Editing a minibinder against a Streptomyces SGNH esterase domain

The target was an SGNH hydrolase-type esterase domain-containing protein from Streptomyces: MNGAPLPERHDSHPDTRGGDPTSLADAPWQRFVVLGDSGARSRGSSRKCSGSGPWADQVAEALRSPRPDLAYLNLSRADHSAAQVRAKQLAKALAFRGDLAAVVAGGREALREPFDVDATEAELHRIVGALRDSGADVITLGLYGPSLSAPVAAERGSGPQQRLRLLAERTRALALRHGAFHVDMVRERDGRRTDVGDAAVAAAVIRRLVAHLDVTQAA

The starting design was a 69-residue minibinder: MRRVSLRYYESLEEFEREVLRLARGDRSIELNIEIDEDDEDAYDRVEDFLIRLARNHPLYTPLQPRRRR

Here is the predicted structure of the unmutated complex.
């Protein structure tokens, strides 16, 4: 009988287990709300089939695993600017009483000229600030992550990508000021589509939430 | 899980009434709500309905804009 009851299963400290729903067992969130313009991604790539739903749906499923009564509402709309998110979505998110909010906005502005990053950031400050003032934890997403920095010289003259990077940097700084959970994303590269990265986005968000919970448990 | 799709009802009011009836069962309901992107009044009405519903019932609902051929 060699099926030794060995608790030392293979000592793979599982850096790769981010996104495991059981890692959210102590998650306190009961009401998840999503604001922004990520609806274009949901709409443009929503292949009905159950496979890779939008990243927000996948995060909601993970949150619902230990808390089957999770309430979830996605207010995002295609092509909403940050000002439209503030004007049309914020009051609804507050009325929903979300205790976890994800905010993904500014991409529409960054992809157009002129890009007024200060005005966009001011709207994001108002959105995130109001949600934080209501007691919600807030997730912000950078539109692309640190891997985008490698070919900065090769991106000379690549206005849209540089504007998205600027937006991501400003959003990260804003998240730090508000105590929000910023998620740096792996950026799309030329020749590679990252819109199929809904699962990767969801996993990154889940890992960030788990990291927060791990710190809270250690305290 | 119960799935309820707006497209099978004659009016938004009828859909909302049926959703309320099903929600009394204390179970998750998955809603498929397709609204024309330019119908802001319908969007506002449905979102307000979902916000009020979610205060009183366990509800899981991704809201999706309508996609048409």
């Amino acid at each position: 009988m060699n099926g030794a009851p060995l608790p030392e299963r293979h000592d793979s400290h599982p850096d790769t287990r981010g996104g495991d729903p059981t890692s959210l067992a102590d998650a306190p969130w009961q009401r998840f709300v999503v604001l922004g313009d990520s609806g274009a991604r949901s709409r443009g790539s929503s292949r009905k089939c159950s496979g890779s739903g939008p990243w927000a749906d996948q995060v909601a499923e993970a949150l619902r695993s230990p808390r089957p009564d999770l309430a979830y509402l996605n207010l995002s709309r295609a092509d909403h600017s940050a000002a439209q998110v503030r004007a049309k979505q914020l009051a609804k998110a507050l009325a929903f009483r979300g205790d976890l909010a994800a905010v993904v906005a500014g991409g529409r502005e960054a992809l157009r000229e002129p890009f007024d990053v200060d005005a966009t950031e001011a709207e994001l400050h108002r959105i995130v600030g109001a949600l934080r003032d209501s007691g919600a934890d807030v997730i912000t997403l950078g539109l692309y992550g640190p891997s985008l920095s490698a070919p900065v010289a090769a991106e000379r003259g690549s206005g849209p990508q540089q504007r998205l990077r600027l937006l991501a940097e400003r959003t990260r700084a804003l998240a730090l000021r508000h105590g929000a959970f910023h998620v740096d994303m792996v950026r799309e590269r030329d020749g590679r589509r990252t819109d199929v990265g809904d699962a990767a986005v969801a996993a990154a968000v889940i890992r960030r939430l788990v990291a927060h919970l791990d710190v809270t448990q250690a305290a | 899980m119960r799935r309820v799709s707006l497209r099978y009802y004659e009016s938004l009011e009828e859909f909302e009434r049926e959703v309320l009836r099903l929600a009394r069962g204390d179970r998750s309901i998955e809603l498929n709500i397709e609204i024309d992107e330019d119908d802001e009044d319908a969007y506002d009405r449905v979102e307000d309905f979902l916000i009020r519903l979610a205060r009183n019932h366990p509800l899981y609902t991704p809201l999706q804009p309508r996609r048409r051929r």

The site centered on the target's A71–N74 strand, with helical residues D57, A60, E61 and R64 on one side and K92, A95 and F96 on the other. Loop residues L75 and R77 lay just beyond the strand. The binder met this surface with its second helix and third strand. All structures here were modeled, so every effect on binding is a prediction, not a measurement.

The first candidate, D44L/L63Y, had much weaker predicted binding than the parent sequence. Helix residue D44 had formed a salt bridge with target K92, which leucine cannot do, while strand residue L63 only grazed target N74. The candidate could not be placed reliably, so its contacts offered no explanation.

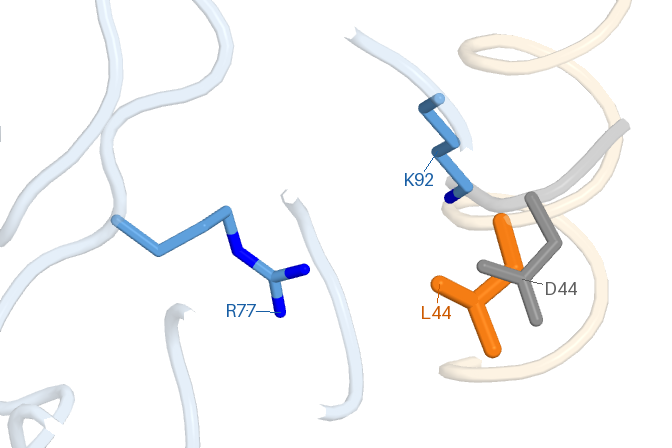
D44L overlaid on the earlier pose near R77 and K92, with the old side chain gray, the new one orange and target residues blue. Only one of the repeated predictions is pictured each time, with dashes for its possible hydrogen bonds; some don't hold up in repeat predictions, and the text doesn't count them.

Y43→W left predicted binding essentially unchanged. Both rings lay against target R77, as aromatics often do with arginine, and binder R55 lost its contact with target R97. The larger ring brought no evident advantage and was not kept.

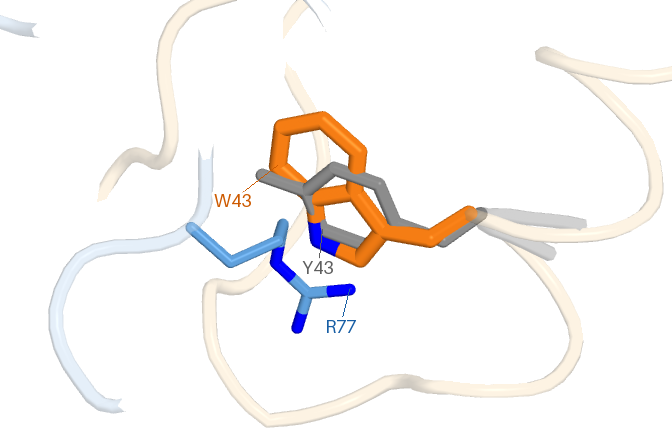
Y43→W beside target R77.

With L63P/Q64N, computed binding went down. Neither strand residue had held the target firmly, and the new pose was uncertain. Proline may have disturbed the strand, but the contacts could not establish that.

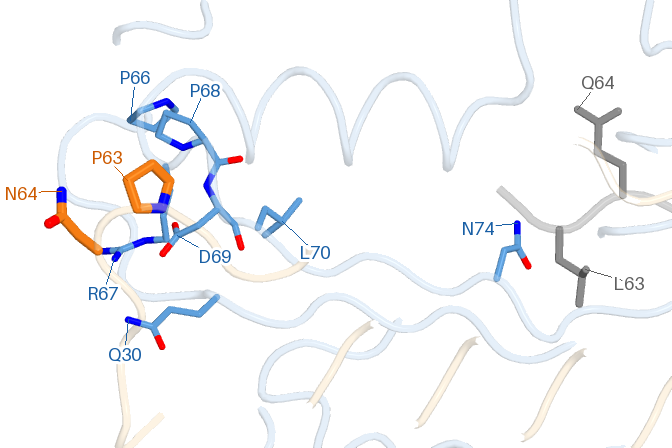
L63P/Q64N overlaid on the earlier pose, with target P66–L70 and N74.

I51E/L59V was predicted to weaken binding greatly. Helix residue I51 had rested against target K92, A95 and F96, whereas strand residue L59 only brushed target L70–Y72. No dependable pose emerged. A carboxylate on that largely nonpolar patch was a plausible cause, although L59→V could have contributed.

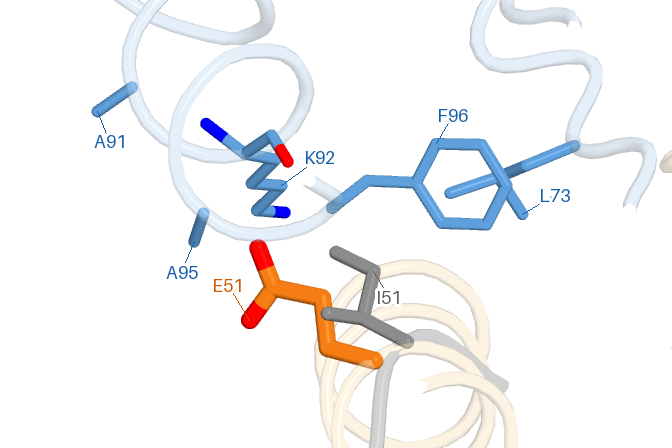
I51→E among target L73, K92, A95 and F96.

For D44N/A54F, predicted binding was about the same. N44 replaced the salt bridge to target K92 with a hydrogen bond, and F54 kept alanine's contact with target F96 but not its backbone hydrogen bond to target R31. Target E61 gained a salt bridge with binder R3 and lost a hydrogen bond with binder Y60. These changes may have balanced out, and neither edit was kept.

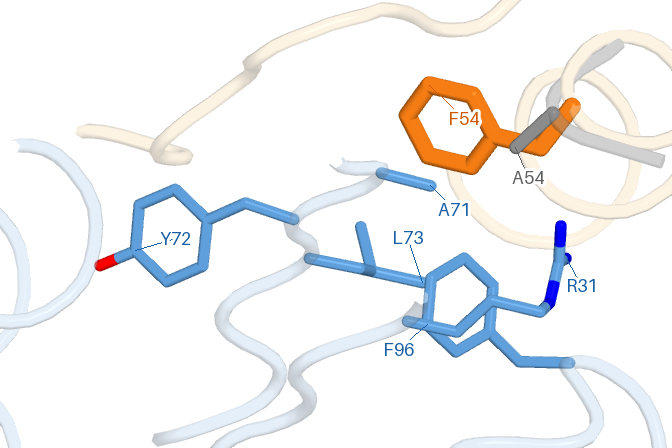
A54→F near target R31, L73 and F96.

P62→Q made predicted binding much stronger. The proline in the binder's strand had scarcely reached target D57 and Y72, while glutamine settled against D57. Binder E30 gained a salt bridge with target R64, and binder Y60 a hydrogen bond to the backbone of target E61, although binder R3 came close to the like-charged R64. Removing proline's backbone constraint may have let the strand seat better. This candidate became the parent sequence.

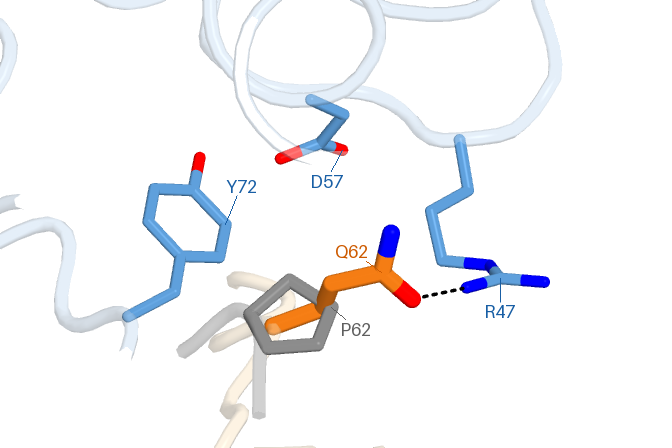
P62→Q with target D57 and Y72.

Y43W/E47H was predicted to strengthen binding. W43 stayed against target R77. H47 gave up glutamate's salt bridge with target K92, kept the contact with L75 and hydrogen-bonded to the backbone of N74. Elsewhere on the helix, D48 paired with target K92, E40 hydrogen-bonded to target H80, and L50 met target L73. The earlier neutral result for tryptophan pointed toward histidine, but that was in a different background. Both edits were carried forward.

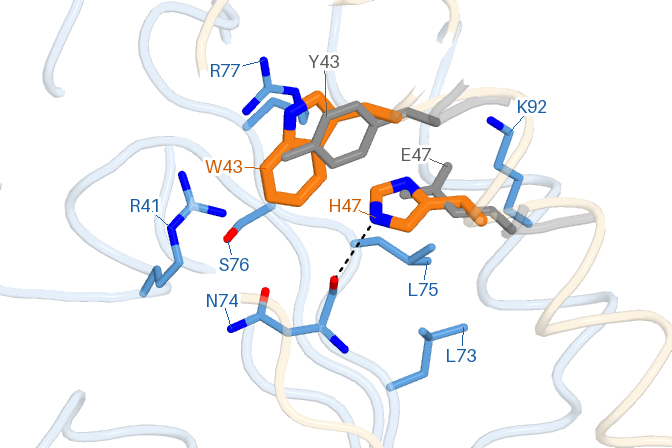
Y43W/E47H along target N74, L75, R77 and K92.

Computed binding went down sharply with T61→M. Binder T61 had paired backbone to backbone with target Y72 and also hydrogen-bonded to that backbone through its side chain. Methionine kept the pairing and reached target L73, but had no hydroxyl to offer, and binder H47 lost its bond to target N74. The small polar side chain apparently mattered more than added nonpolar contact.

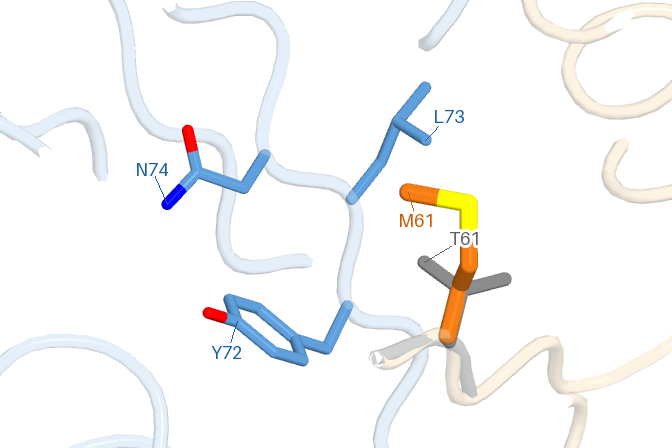
T61→M beside target Y72, L73 and N74.

Predicted binding was reduced by E40D/P65D. The shorter D40 kept the salt bridge to target R77 but no longer hydrogen-bonded to H80. D65 formed a salt bridge with target R41, which proline had only skimmed, while binder R55 approached the like-charged target R97. Lost reach at position 40 may have mattered, though the edits were not separated.

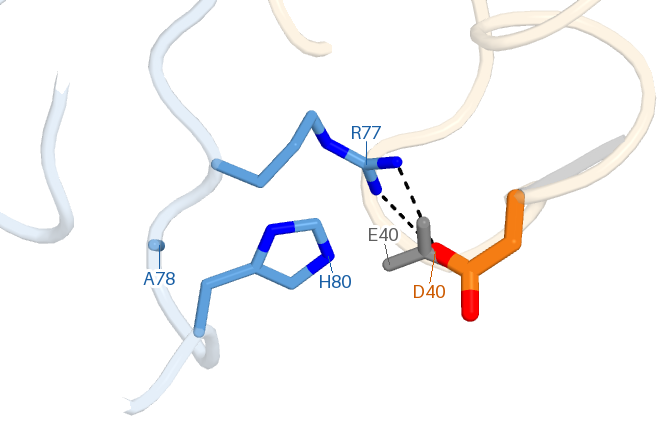
E40→D near target R77 and H80.

Y60L/Q62E gave far weaker predicted binding. Binder Y60 had spanned target A60, R64, L70 and Y72 and hydrogen-bonded to E61; leucine retained only R64 and Y72. E62 put a negative charge beside target D57. The pose shifted, and the bonds from binder E30 to target R64 and binder H47 to target N74 disappeared. Poorer filling and repulsion could both have contributed.

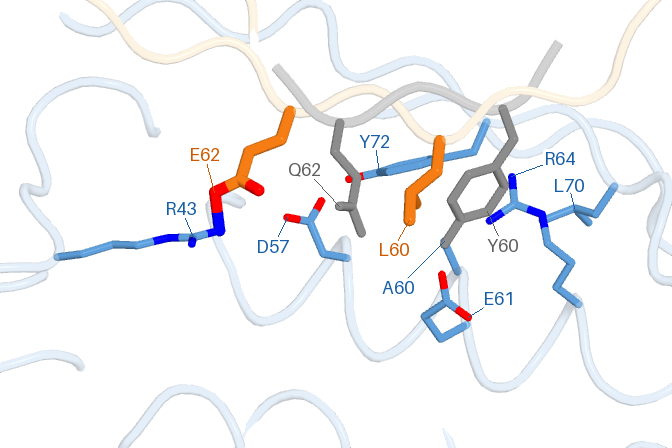
Y60L/Q62E with target D57, E61, R64 and Y72.

After Y60→F, predicted binding hardly moved. Phenylalanine lost the hydrogen bonds to target E61 but still covered A60, E61, R64, L70 and Y72, suggesting that the ring mattered more than the hydroxyl. Binder E40 also lost its bond to target H80, so that bond seemed dispensable here. The parent sequence kept tyrosine.

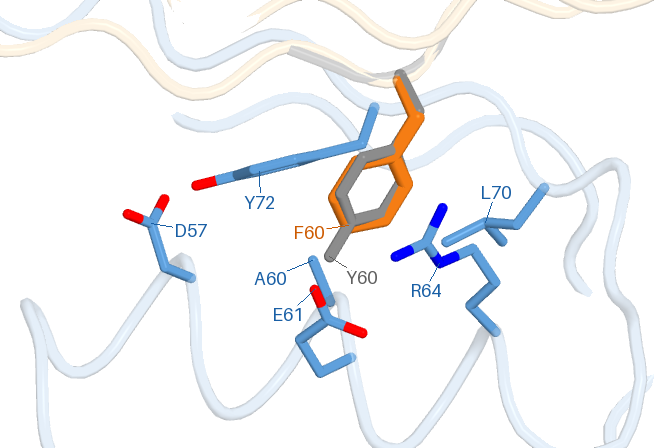
Y60→F among target A60, E61, R64, L70 and Y72.

E40F/W43F reduced predicted binding substantially. Both phenylalanines touched target R77, but position 40 lost its salt bridge to that arginine and its hydrogen bond to H80. Binder E37 also lost a backbone hydrogen bond to R77. A new salt bridge from binder D44 to R77 apparently could not compensate.

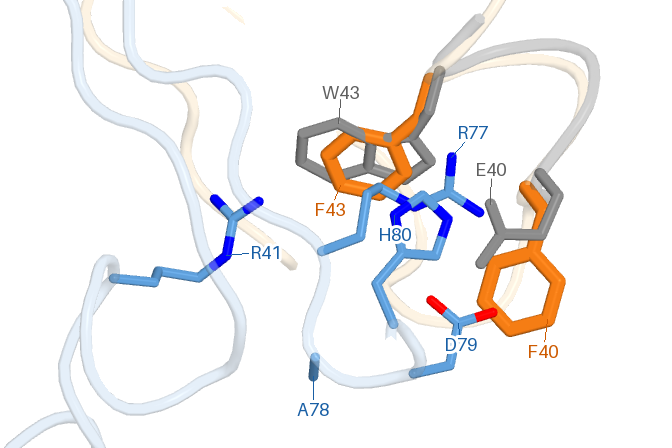
E40F/W43F around target R77 and H80.

Q64→A made no real difference to computed binding. The binder's glutamine had only grazed target D57, and alanine made no lasting contact, as expected of a peripheral position. The edit was not retained.

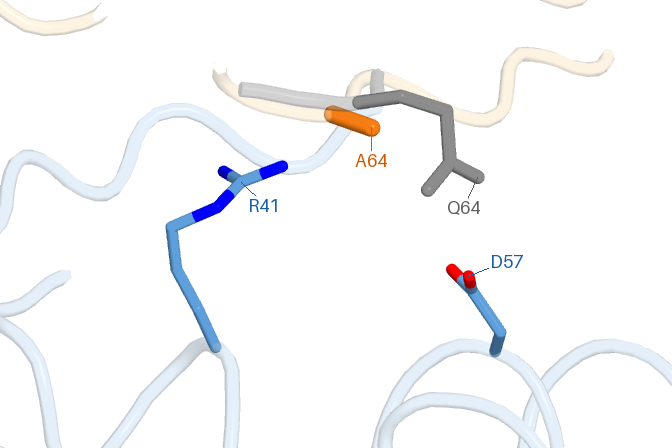
Q64→A with target R41 and D57.

With H47V/A54Y, predicted binding was much weaker. V47 touched target L75 and K92 but could not replace histidine's hydrogen bond to N74. Y54 kept the contact with target F96, reached A71 and hydrogen-bonded to the backbone of Y72, while binder L59 lost its backbone pairing with Y72 and binder L50 left target L73. Tyrosine may have intruded on the paired strands, but phenylalanine had been tolerated there earlier, so bulk alone was not a sufficient explanation.

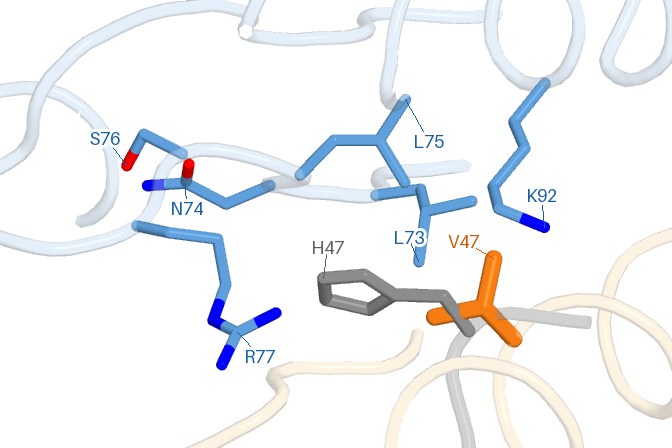
H47→V near target N74, L75 and K92.

Y60L/R67E was predicted to weaken binding markedly. Leucine again retained only target R64 and Y72, and the bonds made by binder E30 and H47 again vanished. Loop position 67 had no persistent target contact before or after. That implicated the loss of the ring, although Y60→L was never tried alone.

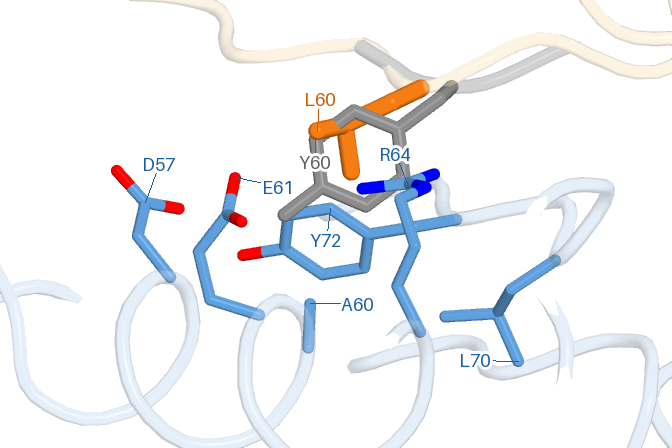
Y60→L among target A60, E61, R64, L70 and Y72.

Computed binding went down steeply for I51N/L63Y, which had no trustworthy pose. Binder I51 had nestled among target L73, K92, A95 and F96, while L63 made only glancing contacts. A polar amide probably suited that patch poorly, but L63→Y had also appeared in an earlier weakened candidate, leaving the cause open.

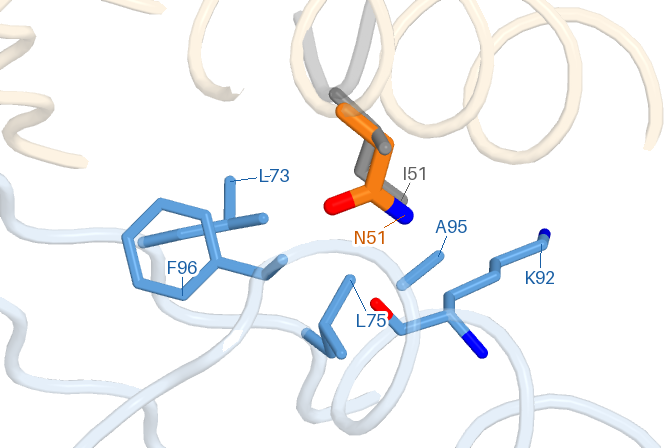
I51→N with target L73, K92, A95 and F96.

E37R/E40Q led to far weaker predicted binding. Binder loop residue 37 lost its backbone hydrogen bond to target R77 and hardly touched it afterward. Q40 made a hydrogen bond to R77 in place of the salt bridge and lost H80. Removing negative charge and adding positive charge near an arginine was a likely explanation.

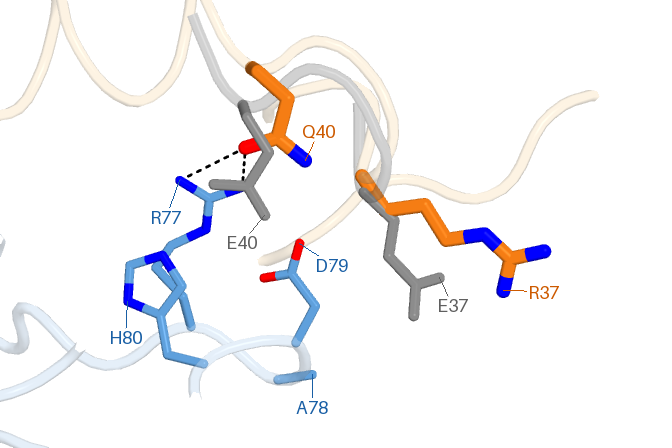
E37R/E40Q beside target R77 and H80.

Predicted binding was improved by I51V/P58I. The smaller V51 stayed against target K92 and A95 but let go of L73 and F96. In the strand, I58 kept proline's contact with target D69 and added A71, and binder H47 gained contact with target R77. The strand may have benefited from losing another proline, though neither edit could be credited alone. Both were kept.

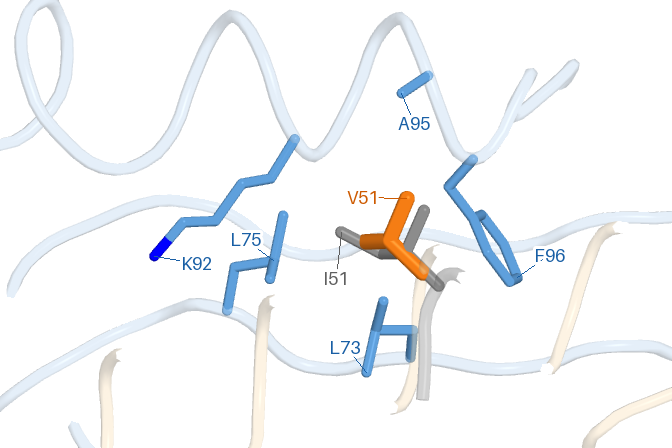
I51→V near target L73, K92, A95 and F96.

That candidate was the best overall. Carrying Y43W/E47H/I51V/P58I/P62Q, it had a confidently modeled interface and much stronger predicted binding than the starting design.

The final sequence was: MRRVSLRYYESLEEFEREVLRLARGDRSIELNIEIDEDDEDAWDRVHDFLVRLARNHILYTQLQPRRRR

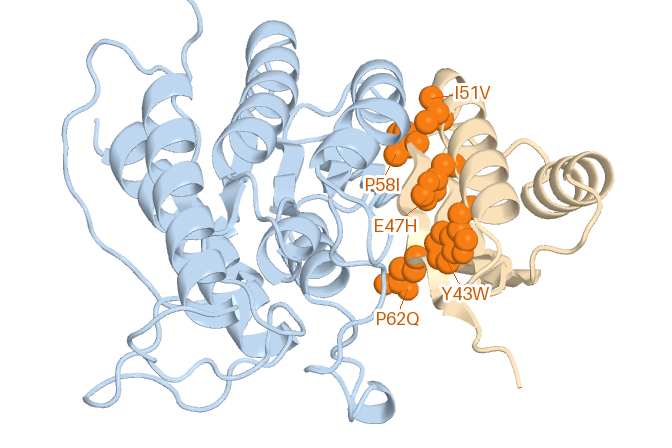
The final complex, with the target pale blue, the binder pale orange and side chains that differ from the start as orange spheres.

For this target, the predictions favored a binder strand paired with target Y72 through positions 59 and 61, with threonine's hydroxyl at 61. They favored an aromatic ring at 60, either tyrosine or phenylalanine, and glutamine over proline at 62, beside target D57. Isoleucine at 58, against target D69 and A71, was favored together with valine at 51.

Along the helix, the favored pattern was glutamate at 40 and an aromatic at 43 facing target R77, histidine at 47 against target L75, and acidic residues at 44 and 48 near target K92. Nonpolar side chains at 50, 51 and 54 covered target L73, A95 and F96. The clearest thing to avoid was methionine at 61. On the less direct evidence of paired edits, the predictions also disfavored leucine at 60, a polar residue at 51, an acid facing target D57 and the loss of negative charge around target R77.